# Nanobody substitutions against a DUF2524 protein

The starting design was a nanobody lying against the helices of a DUF2524 domain-containing protein from Bacillaceae. All structures and binding outcomes described here were computed, not measured.

Target sequence: MATHKSMDECLGRCENTLEYAQQQYEESAKQEHYNTDGYTDALMRLEDSFNELTVMKNSANDQQRDELDRMKIRVQDLQHAMVVRRR

Starting nanobody, numbered sequentially like the target: EVQLVESGGGLVQPGGSLRLSCAASGRTSSIFEMGWFRQAPGKGRELVASIFSLAGSTYYPDSVEGRFTISRDNAKRMVYLQMNSLRAEDTAVYYCAAEAKRLLSSDADYWGQGTQVTVSS

A model of the two together, with the target as the first chain:
């Protein structure tokens, strides 16, 4: 069973998406005129990651479920910050 | 570096309440998640609450959900844990922890010294 490997790969992809989106979030604060392409792409990738984490929970044990729940919250925390900034 | 100092632990009766405080100092701008762990004698550290730095989203495991509340005061660089409806099984050393890169875990980057909470009749 590749459950542990698929979990690690899922979390790793999510962390990469979070890094990318965090960068877009930080860059949007520095620029006077708005760059919507990267910001919008980052929001879409965060939504995709949230959905992937939700699906992974369906096959997760109790310990894995806890880790997935916490990653979902981290994704939502950044999504919320990005939506509030409206950039 | 980041330094964390806990306070507020003590002895309390079952059903009682305590509020723990964690003062953070140093390069705190890099912290993405802070939280509280507890460790009973002979057991591993258990996450009981965490809060994320950007929007303040929180997490609680089922064992404390509805009883514990994590909050923060960014101006004072403080994180708090309000513990209500305390039970004997909540007896442990409570640690404040912080993470700069990934999810907060027992391998977190920064830890406080711990504060004892004892729930006894």
């Amino acid at each position: 069973m590749a459950t542990h490997k698929s979990m690690d790969e899922c979390l790793g992809r999510c962390e990469n998406t979070l890094e990318y989106a965090q960068q877009q979030y930080e860059e949007s604060a520095k620029q006077e005129h708005y760059n919507t392409d990267g910001y919008t792409d980052a929001l879409m990738r965060l939504e995709d990651s949230f959905n992937e984490l939700t699906v992974m929970k369906n096959s997760a044990n109790d310990q894995q479920r806890d880790e997935l729940d916490r990653m979902k919250i981290r994704v939502q925390d950044l999504q919320h910050a990005m939506v509030v900034r409206r950039r | 570096e980041v330094q964390l100092v806990e306070s507020g632990g003590g002895l309390v009766q079952p059903g009682g309440s305590l509020r723990l405080s964690c003062a953070a100092s140093g390069r705190t701008s890099s912290i993405f998640e802070m939280g509280w762990f507890r460790q009973a004698p002979g057991k591993g550290r258990e996450l009981v609450a965490s809060i994320f730095s950007l929007a303040g989203s929180t997490y609680y495991p089922d064992s404390v959900e509805g009883r514990f509340t994590i909050s923060r005061d960014n101006a004072k660089r403080m994180v708090y844990l309000q513990m209500n409806s305390l039970r004997a099984e909540d007896t442990a050393v409570y640690y404040c922890a912080a993470e700069a890169k990934r999810l907060l875990s027992s391998d977190a980057d920064y830890w406080g010294q711990g504060t004892q909470v004892t729930v006894s009749s």

The nanobody's CDR2 loop hydrogen-bonded to target Asp77 through the backbone of residues 54 to 57, while Phe52 and Leu54 packed on either side of the loop. Target Arg70 formed a salt bridge with Glu33 of CDR1 and also met framework Leu47, Tyr59 and CDR3. Below, substituted positions belong to the nanobody, and their contact partners to the target.

## Phe52Tyr/Gly56Arg

Placed in the starting design, Phe52Tyr/Gly56Arg shifted predicted binding unfavorably. Phe52 had rested on Ile73, Arg74 and Asp77, and Gly56 had hydrogen-bonded to Asp77. The variant could not be placed reliably. Glycine permits turns that arginine resists, so the loop may have been strained.

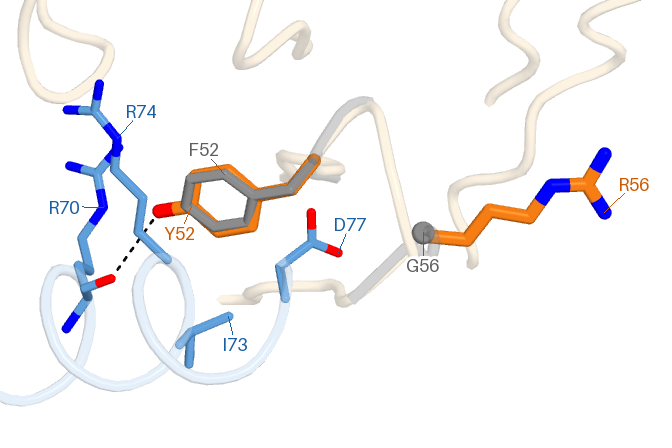
Phe52Tyr/Gly56Arg near target Arg70, Ile73, Arg74 and Asp77, with old side chains gray, new ones orange and target residues blue. Throughout, dashed lines are the polar contacts of just the one model drawn; the text goes by what most predictions agree on, which may be fewer bonds.

## Phe32Arg/Phe52Arg

Once Phe32Arg/Phe52Arg was introduced, the modelled interaction weakened sharply, leaving no dependable pose. Phe32 had only grazed Gln22 and Arg74, whereas Phe52 was central. Trading that ring for a positive charge beside Arg74 was the likelier problem.

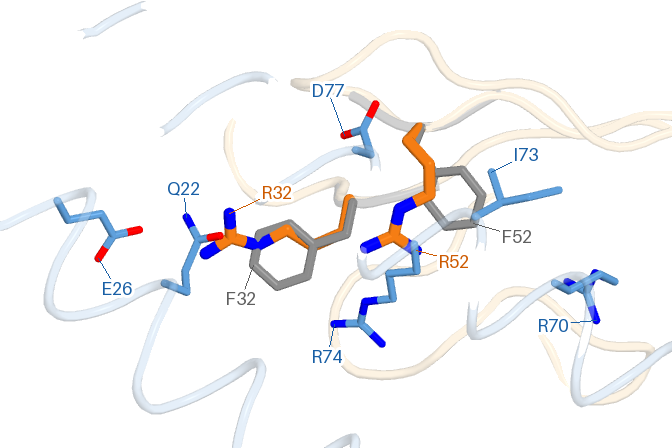
Phe32Arg/Phe52Arg laid onto the earlier pose, with target Gln22, Glu26, Ile73 and Arg74.

## Leu103Thr/Ser106Glu

With Leu103Thr/Ser106Glu, predicted affinity decreased. Leu103 had lain against Arg70, Met71 and Arg74, while Ser106 had no lasting partner. Threonine offers less nonpolar surface and glutamate adds charge, but the uncertain pose implicated neither in particular.

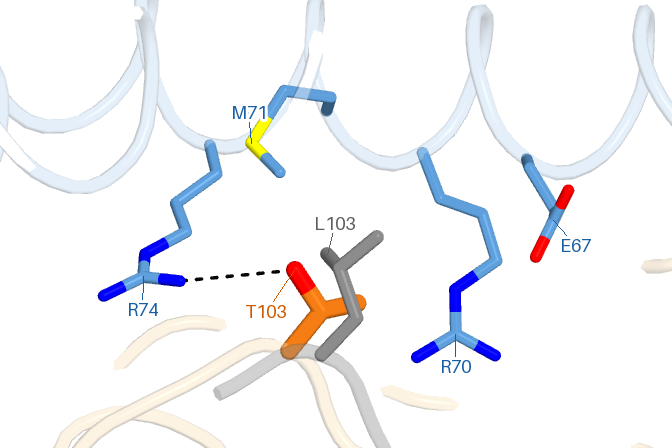
Leu103Thr near target Glu67, Arg70, Met71 and Arg74.

## Leu54Ile/Ala55Ile

Leu54Ile/Ala55Ile appeared detrimental to computed binding, and the pose became uncertain. Leu54 had covered Tyr25, Leu78 and Ala81, and both positions had hydrogen-bonded to Asp77. Isoleucine branches close to the backbone, which may have crowded this turn.

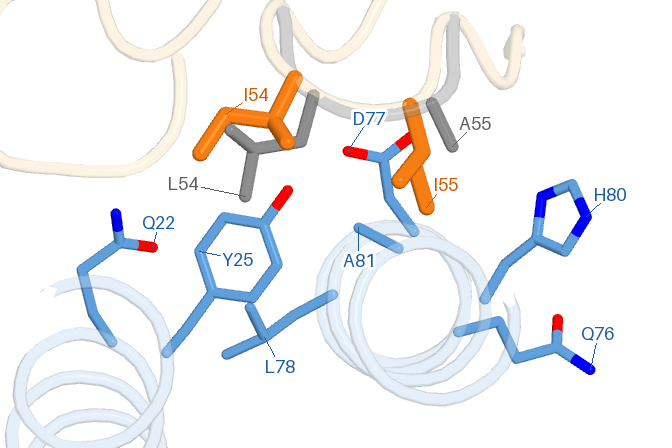
Leu54Ile/Ala55Ile laid onto the earlier pose, with target Tyr25, Asp77, Leu78 and Ala81.

## Phe52Asn/Ala55Thr/Ser57Tyr

The Phe52Asn/Ala55Thr/Ser57Tyr variant was predicted to bind far less strongly and had no reliable placement. All three original residues had touched Asp77, Ser57 through both backbone and side chain. Removing the ring while enlarging the other positions plausibly unseated CDR2.

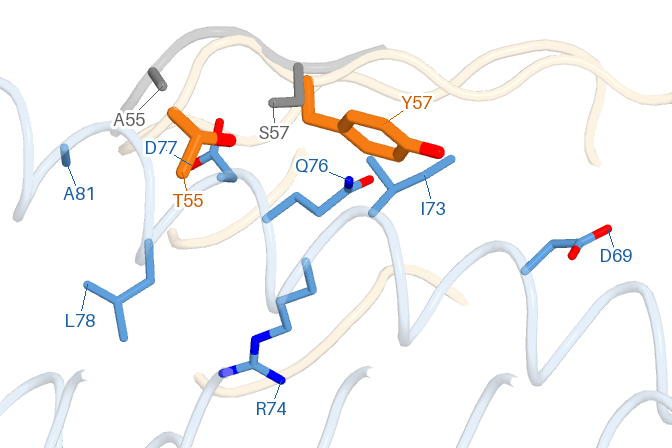
Ala55Thr and Ser57Tyr laid onto the earlier pose, with target Ile73, Gln76 and Asp77.

## Ala55Ile/Lys101Tyr

Ala55Ile/Lys101Tyr moved predicted binding in an unfavorable direction. Ala55 and Lys101 had made backbone hydrogen bonds to Asp77 and Arg74, respectively. Either new side chain could have disturbed its loop, but no trustworthy pose showed how.

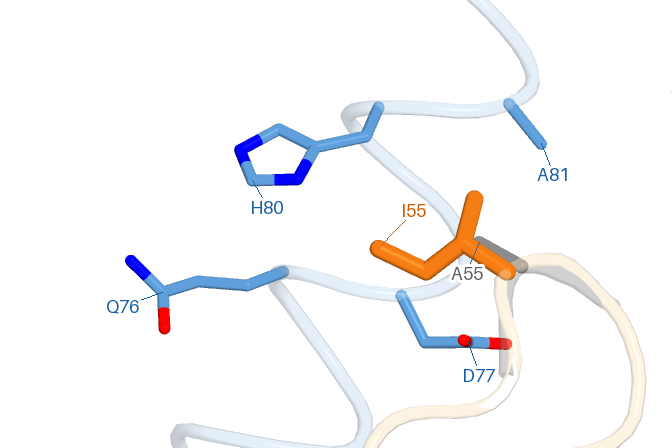
Ala55Ile near target Gln76, Asp77, His80 and Ala81.

## Ala55Leu/Leu103Arg

After Ala55Leu/Leu103Arg, the modelled interaction weakened and its geometry was unresolved. Leucine added bulk beside Asp77, and arginine brought positive charge to a position that had touched Arg70 and Arg74, possibly causing repulsion.

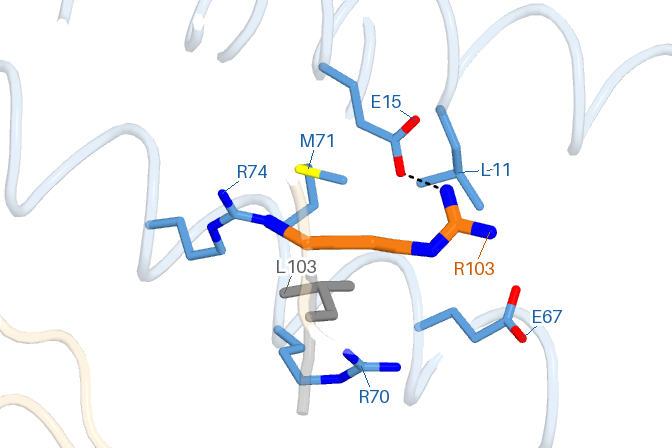
Leu103Arg near target Glu67, Arg70, Met71 and Arg74.

## Phe32Arg/Ser105Asn

As a result of Phe32Arg/Ser105Asn, predicted affinity increased, and this variant became the working design. Where phenylalanine had merely brushed the target, Arg32 packed against Gln22 and formed a salt bridge with Glu26. Position 105 had no persistent contact before or after. The charge pair was the likelier source of the gain, though it was not tested alone.

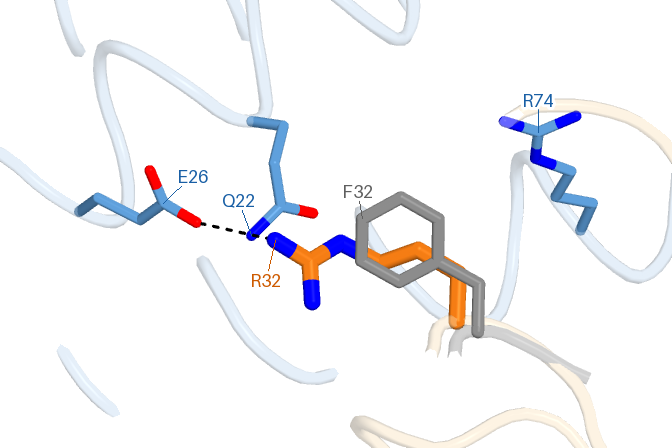
Phe32Arg near target Gln22, Glu26 and Arg74.

## Ala55Asn/Lys101Gly/Leu103Gly

Ala55Asn/Lys101Gly/Leu103Gly appeared strongly detrimental to predicted binding, with no settled pose. The glycines removed the leucine that had covered Met71 and probably loosened CDR3 near Arg74, while asparagine altered the turn on Asp77.

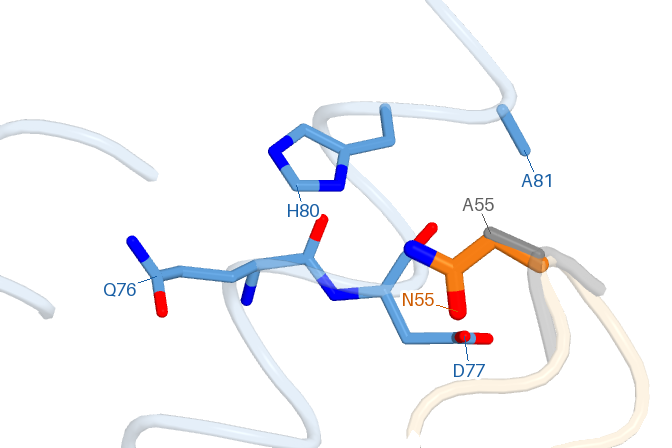
Ala55Asn laid onto the earlier pose, with target Asp77, His80 and Ala81.

## Phe52Asn/Ser57Asn

The Phe52Asn/Ser57Asn variant was expected to bind much less strongly and could not be positioned with confidence. Asparagine might replace serine's hydrogen bond to Asp77, but it is a small, polar stand-in for a ring covering Ile73 and Arg74. Both variants carrying Asn52 suffered large predicted losses.

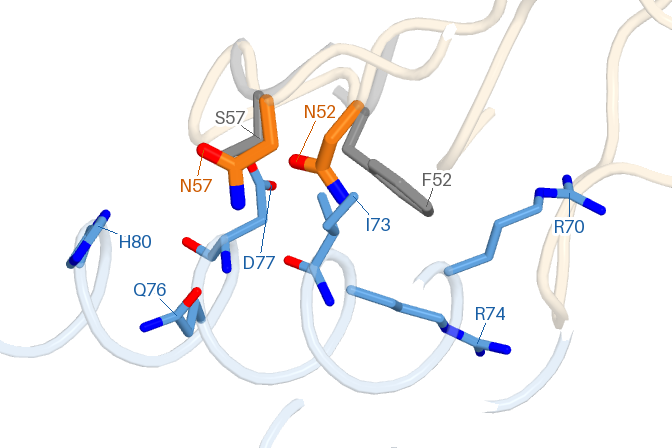
Phe52Asn/Ser57Asn laid onto the earlier pose, with target Ile73, Arg74 and Asp77.

## Arg32Phe/Ser106Glu

In the working design, Arg32Phe/Ser106Glu shifted computed binding unfavorably. Phe32 rested on Gln22 and Arg74 but could not keep the Glu26 salt bridge. Glu106, like serine, found no steady partner. This supported a role for Arg32, although the glutamate may have carried its own cost.

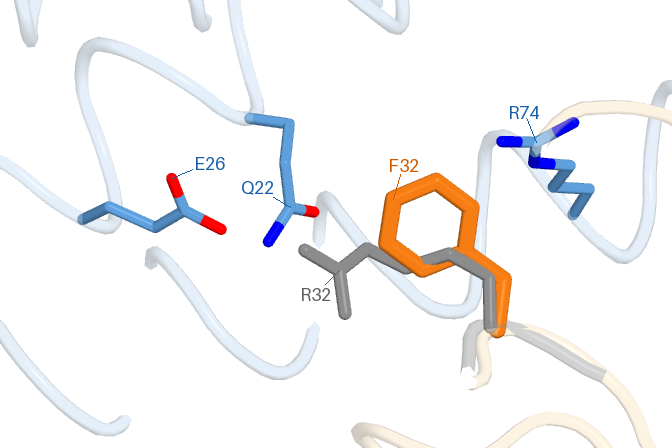
Arg32Phe near target Gln22, Glu26 and Arg74.

## Phe52Tyr/Ser57Arg

Once Phe52Tyr/Ser57Arg was introduced, the predicted interaction weakened. Tyr52 kept the ring's packing and added a hydrogen bond to the Arg70 backbone. Arg57 lay along Ile73, Gln76 and Asp77, retaining the backbone bond to Asp77 but losing serine's side-chain bond and forming no salt bridge. Leu103 also lost touch with Arg74. These mixed changes did not clearly explain the decline.

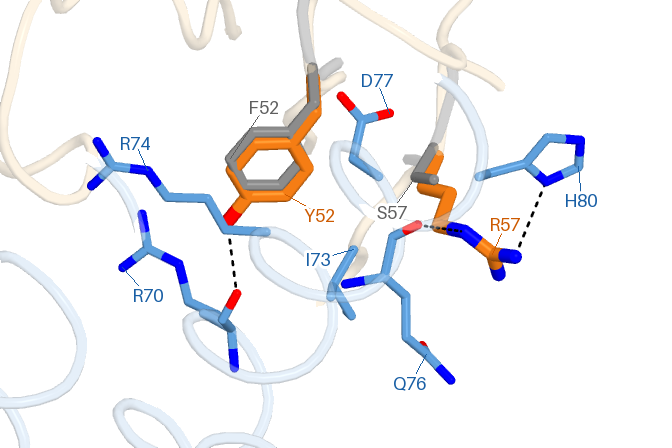
Phe52Tyr/Ser57Arg near target Arg70, Ile73, Gln76 and Asp77.

## Ser57Leu/Leu103Thr/Leu104Arg

With Ser57Leu/Leu103Thr/Leu104Arg, predicted affinity increased greatly, making this the working design. Leu104 had offered only a backbone hydrogen bond to Arg70. Arg104 instead formed salt bridges with Asp8 and Glu67 and packed on Leu11, while Thr103 gave up leucine's packing and took over the bond to Arg70. Leu57 lay against Gln76 and Asp77 and kept its backbone bond, so the serine hydroxyl was dispensable here.

Elsewhere, Tyr59 gained Asp69 and Arg102 settled against Arg74 despite their like charges, while the Arg32 contact with Gln22 and the Lys101 bond to Arg74 lapsed. Reaching an acidic patch plausibly drove the gain, but the substitutions came together.

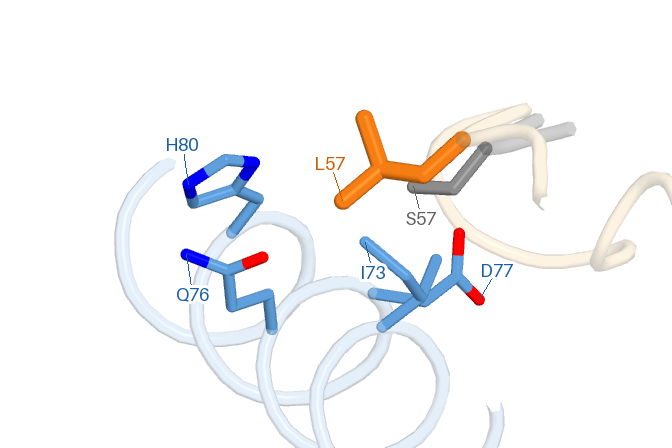
Ser57Leu near target Ile73, Gln76, Asp77 and His80.

## Leu54Phe/Thr58Val

Leu54Phe/Thr58Val appeared beneficial to modelled binding and was carried forward. Phe54 kept Tyr25, Leu78 and the backbone bond to Asp77, gave up Ala81, and added packing against Gln22 and Asp77. Val58, like threonine, only skimmed Ile73. The broader ring probably covered this largely nonpolar patch better.

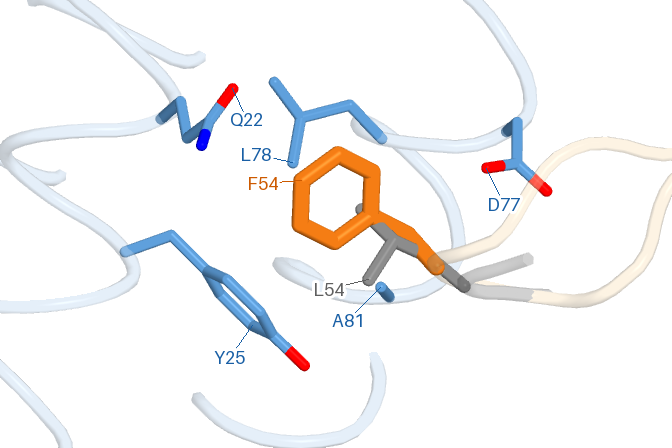
Leu54Phe near target Gln22, Tyr25, Asp77, Leu78 and Ala81.

## Phe54His/Val58Leu/Tyr59Arg

The Phe54His/Val58Leu/Tyr59Arg variant was predicted to bind far less strongly, and no reliable pose emerged. Histidine put a more polar ring at the Tyr25 and Leu78 patch. Tyr59 had bonded to the Asp66 backbone and covered Asp69, Arg70 and Ile73, where arginine risked repelling Arg70. Position 58 was peripheral and seemed less likely to be responsible.

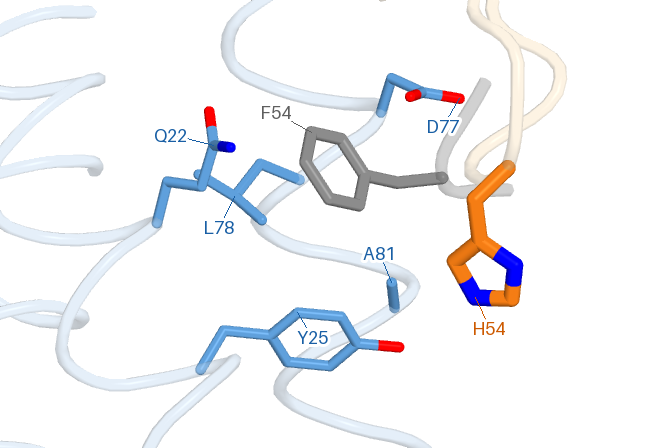
Phe54His laid onto the earlier pose, with target Gln22, Tyr25, Asp77 and Leu78.

## Arg32Phe/Arg104Leu

Placed in the working design, Arg32Phe/Arg104Leu shifted predicted binding very unfavorably. The salt bridges to Glu26, Asp8 and Glu67 disappeared, leaving Phe32 on Arg74 and Leu104 bonded to Arg70 through its backbone. Tyr59 lost Asp66 and Asp69, and Asn105 lost a contact with Glu67. New packing by Leu57 on Ile73 and Thr103 on Arg70 evidently did not compensate.

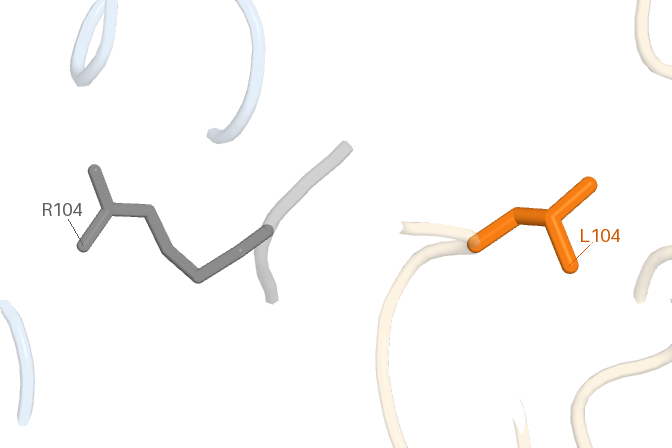
Arg104Leu with the old binder laid onto the new pose, and no target residue close enough to draw.

## Ala55Phe/Arg104Leu

After Ala55Phe/Arg104Leu, the modelled interaction weakened. Phe55 kept its hold on Asp77 and reached His80 and Ala81, so a large residue could fit there. Leu57 gained Ile73, and Thr103 bonded to Arg74. However, Leu104 again gave up the Asp8 and Glu67 salt bridges, with the same losses at Tyr59 and Asn105. That repetition suggested Arg104 also steadied the surrounding contacts.

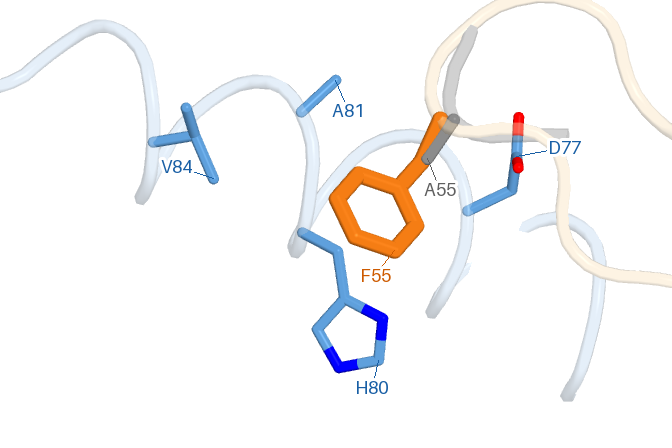
Ala55Phe near target Asp77, His80, Ala81 and Val84.

## The resulting design and the target's preferences

The best design carried Phe32Arg/Leu54Phe/Ser57Leu/Thr58Val/Leu103Thr/Leu104Arg/Ser105Asn. It had a confidently modelled interface and was predicted to bind far better than the start.

Its sequence: EVQLVESGGGLVQPGGSLRLSCAASGRTSSIREMGWFRQAPGKGRELVASIFSFAGLVYYPDSVEGRFTISRDNAKRMVYLQMNSLRAEDTAVYYCAAEAKRTRNSDADYWGQGTQVTVSS

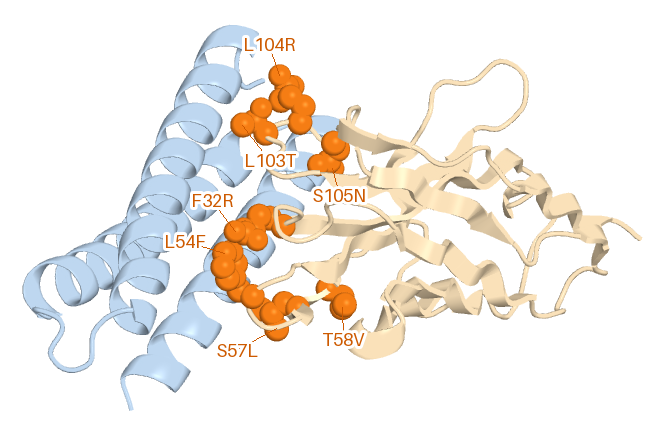
The whole complex, with the target pale blue, the nanobody pale orange and side chains differing from the start as orange spheres.

The predictions favored a CDR2 backbone wrapped around target Asp77 and flanked by hydrophobic side chains: Phe52 on Ile73 and Arg74, Phe54 on Tyr25 and Leu78, and Leu57 along Gln76 and His80. Target Arg70 was held by the nanobody's acidic Glu33 and aromatic Tyr59. Around this core, they favored long basic side chains meeting the target's acids, notably Arg32 at Glu26 and Arg104 at Asp8 and Glu67. Lys101 also paired with Glu19 in the best design.

The predictions disfavored variants that removed those arginines, put polar or charged residues at 52, 54 or 59, replaced Ala55 or Gly56, or introduced glycines into CDR3. Because substitutions were always combined, these preferences remained inferences, and context mattered: Phe32Arg and Leu103Thr each occurred in both losing and winning variants. Added positive charge was favored where it found an acidic partner, and was best avoided at positions 52, 59 and 103, which faced the target's own arginines.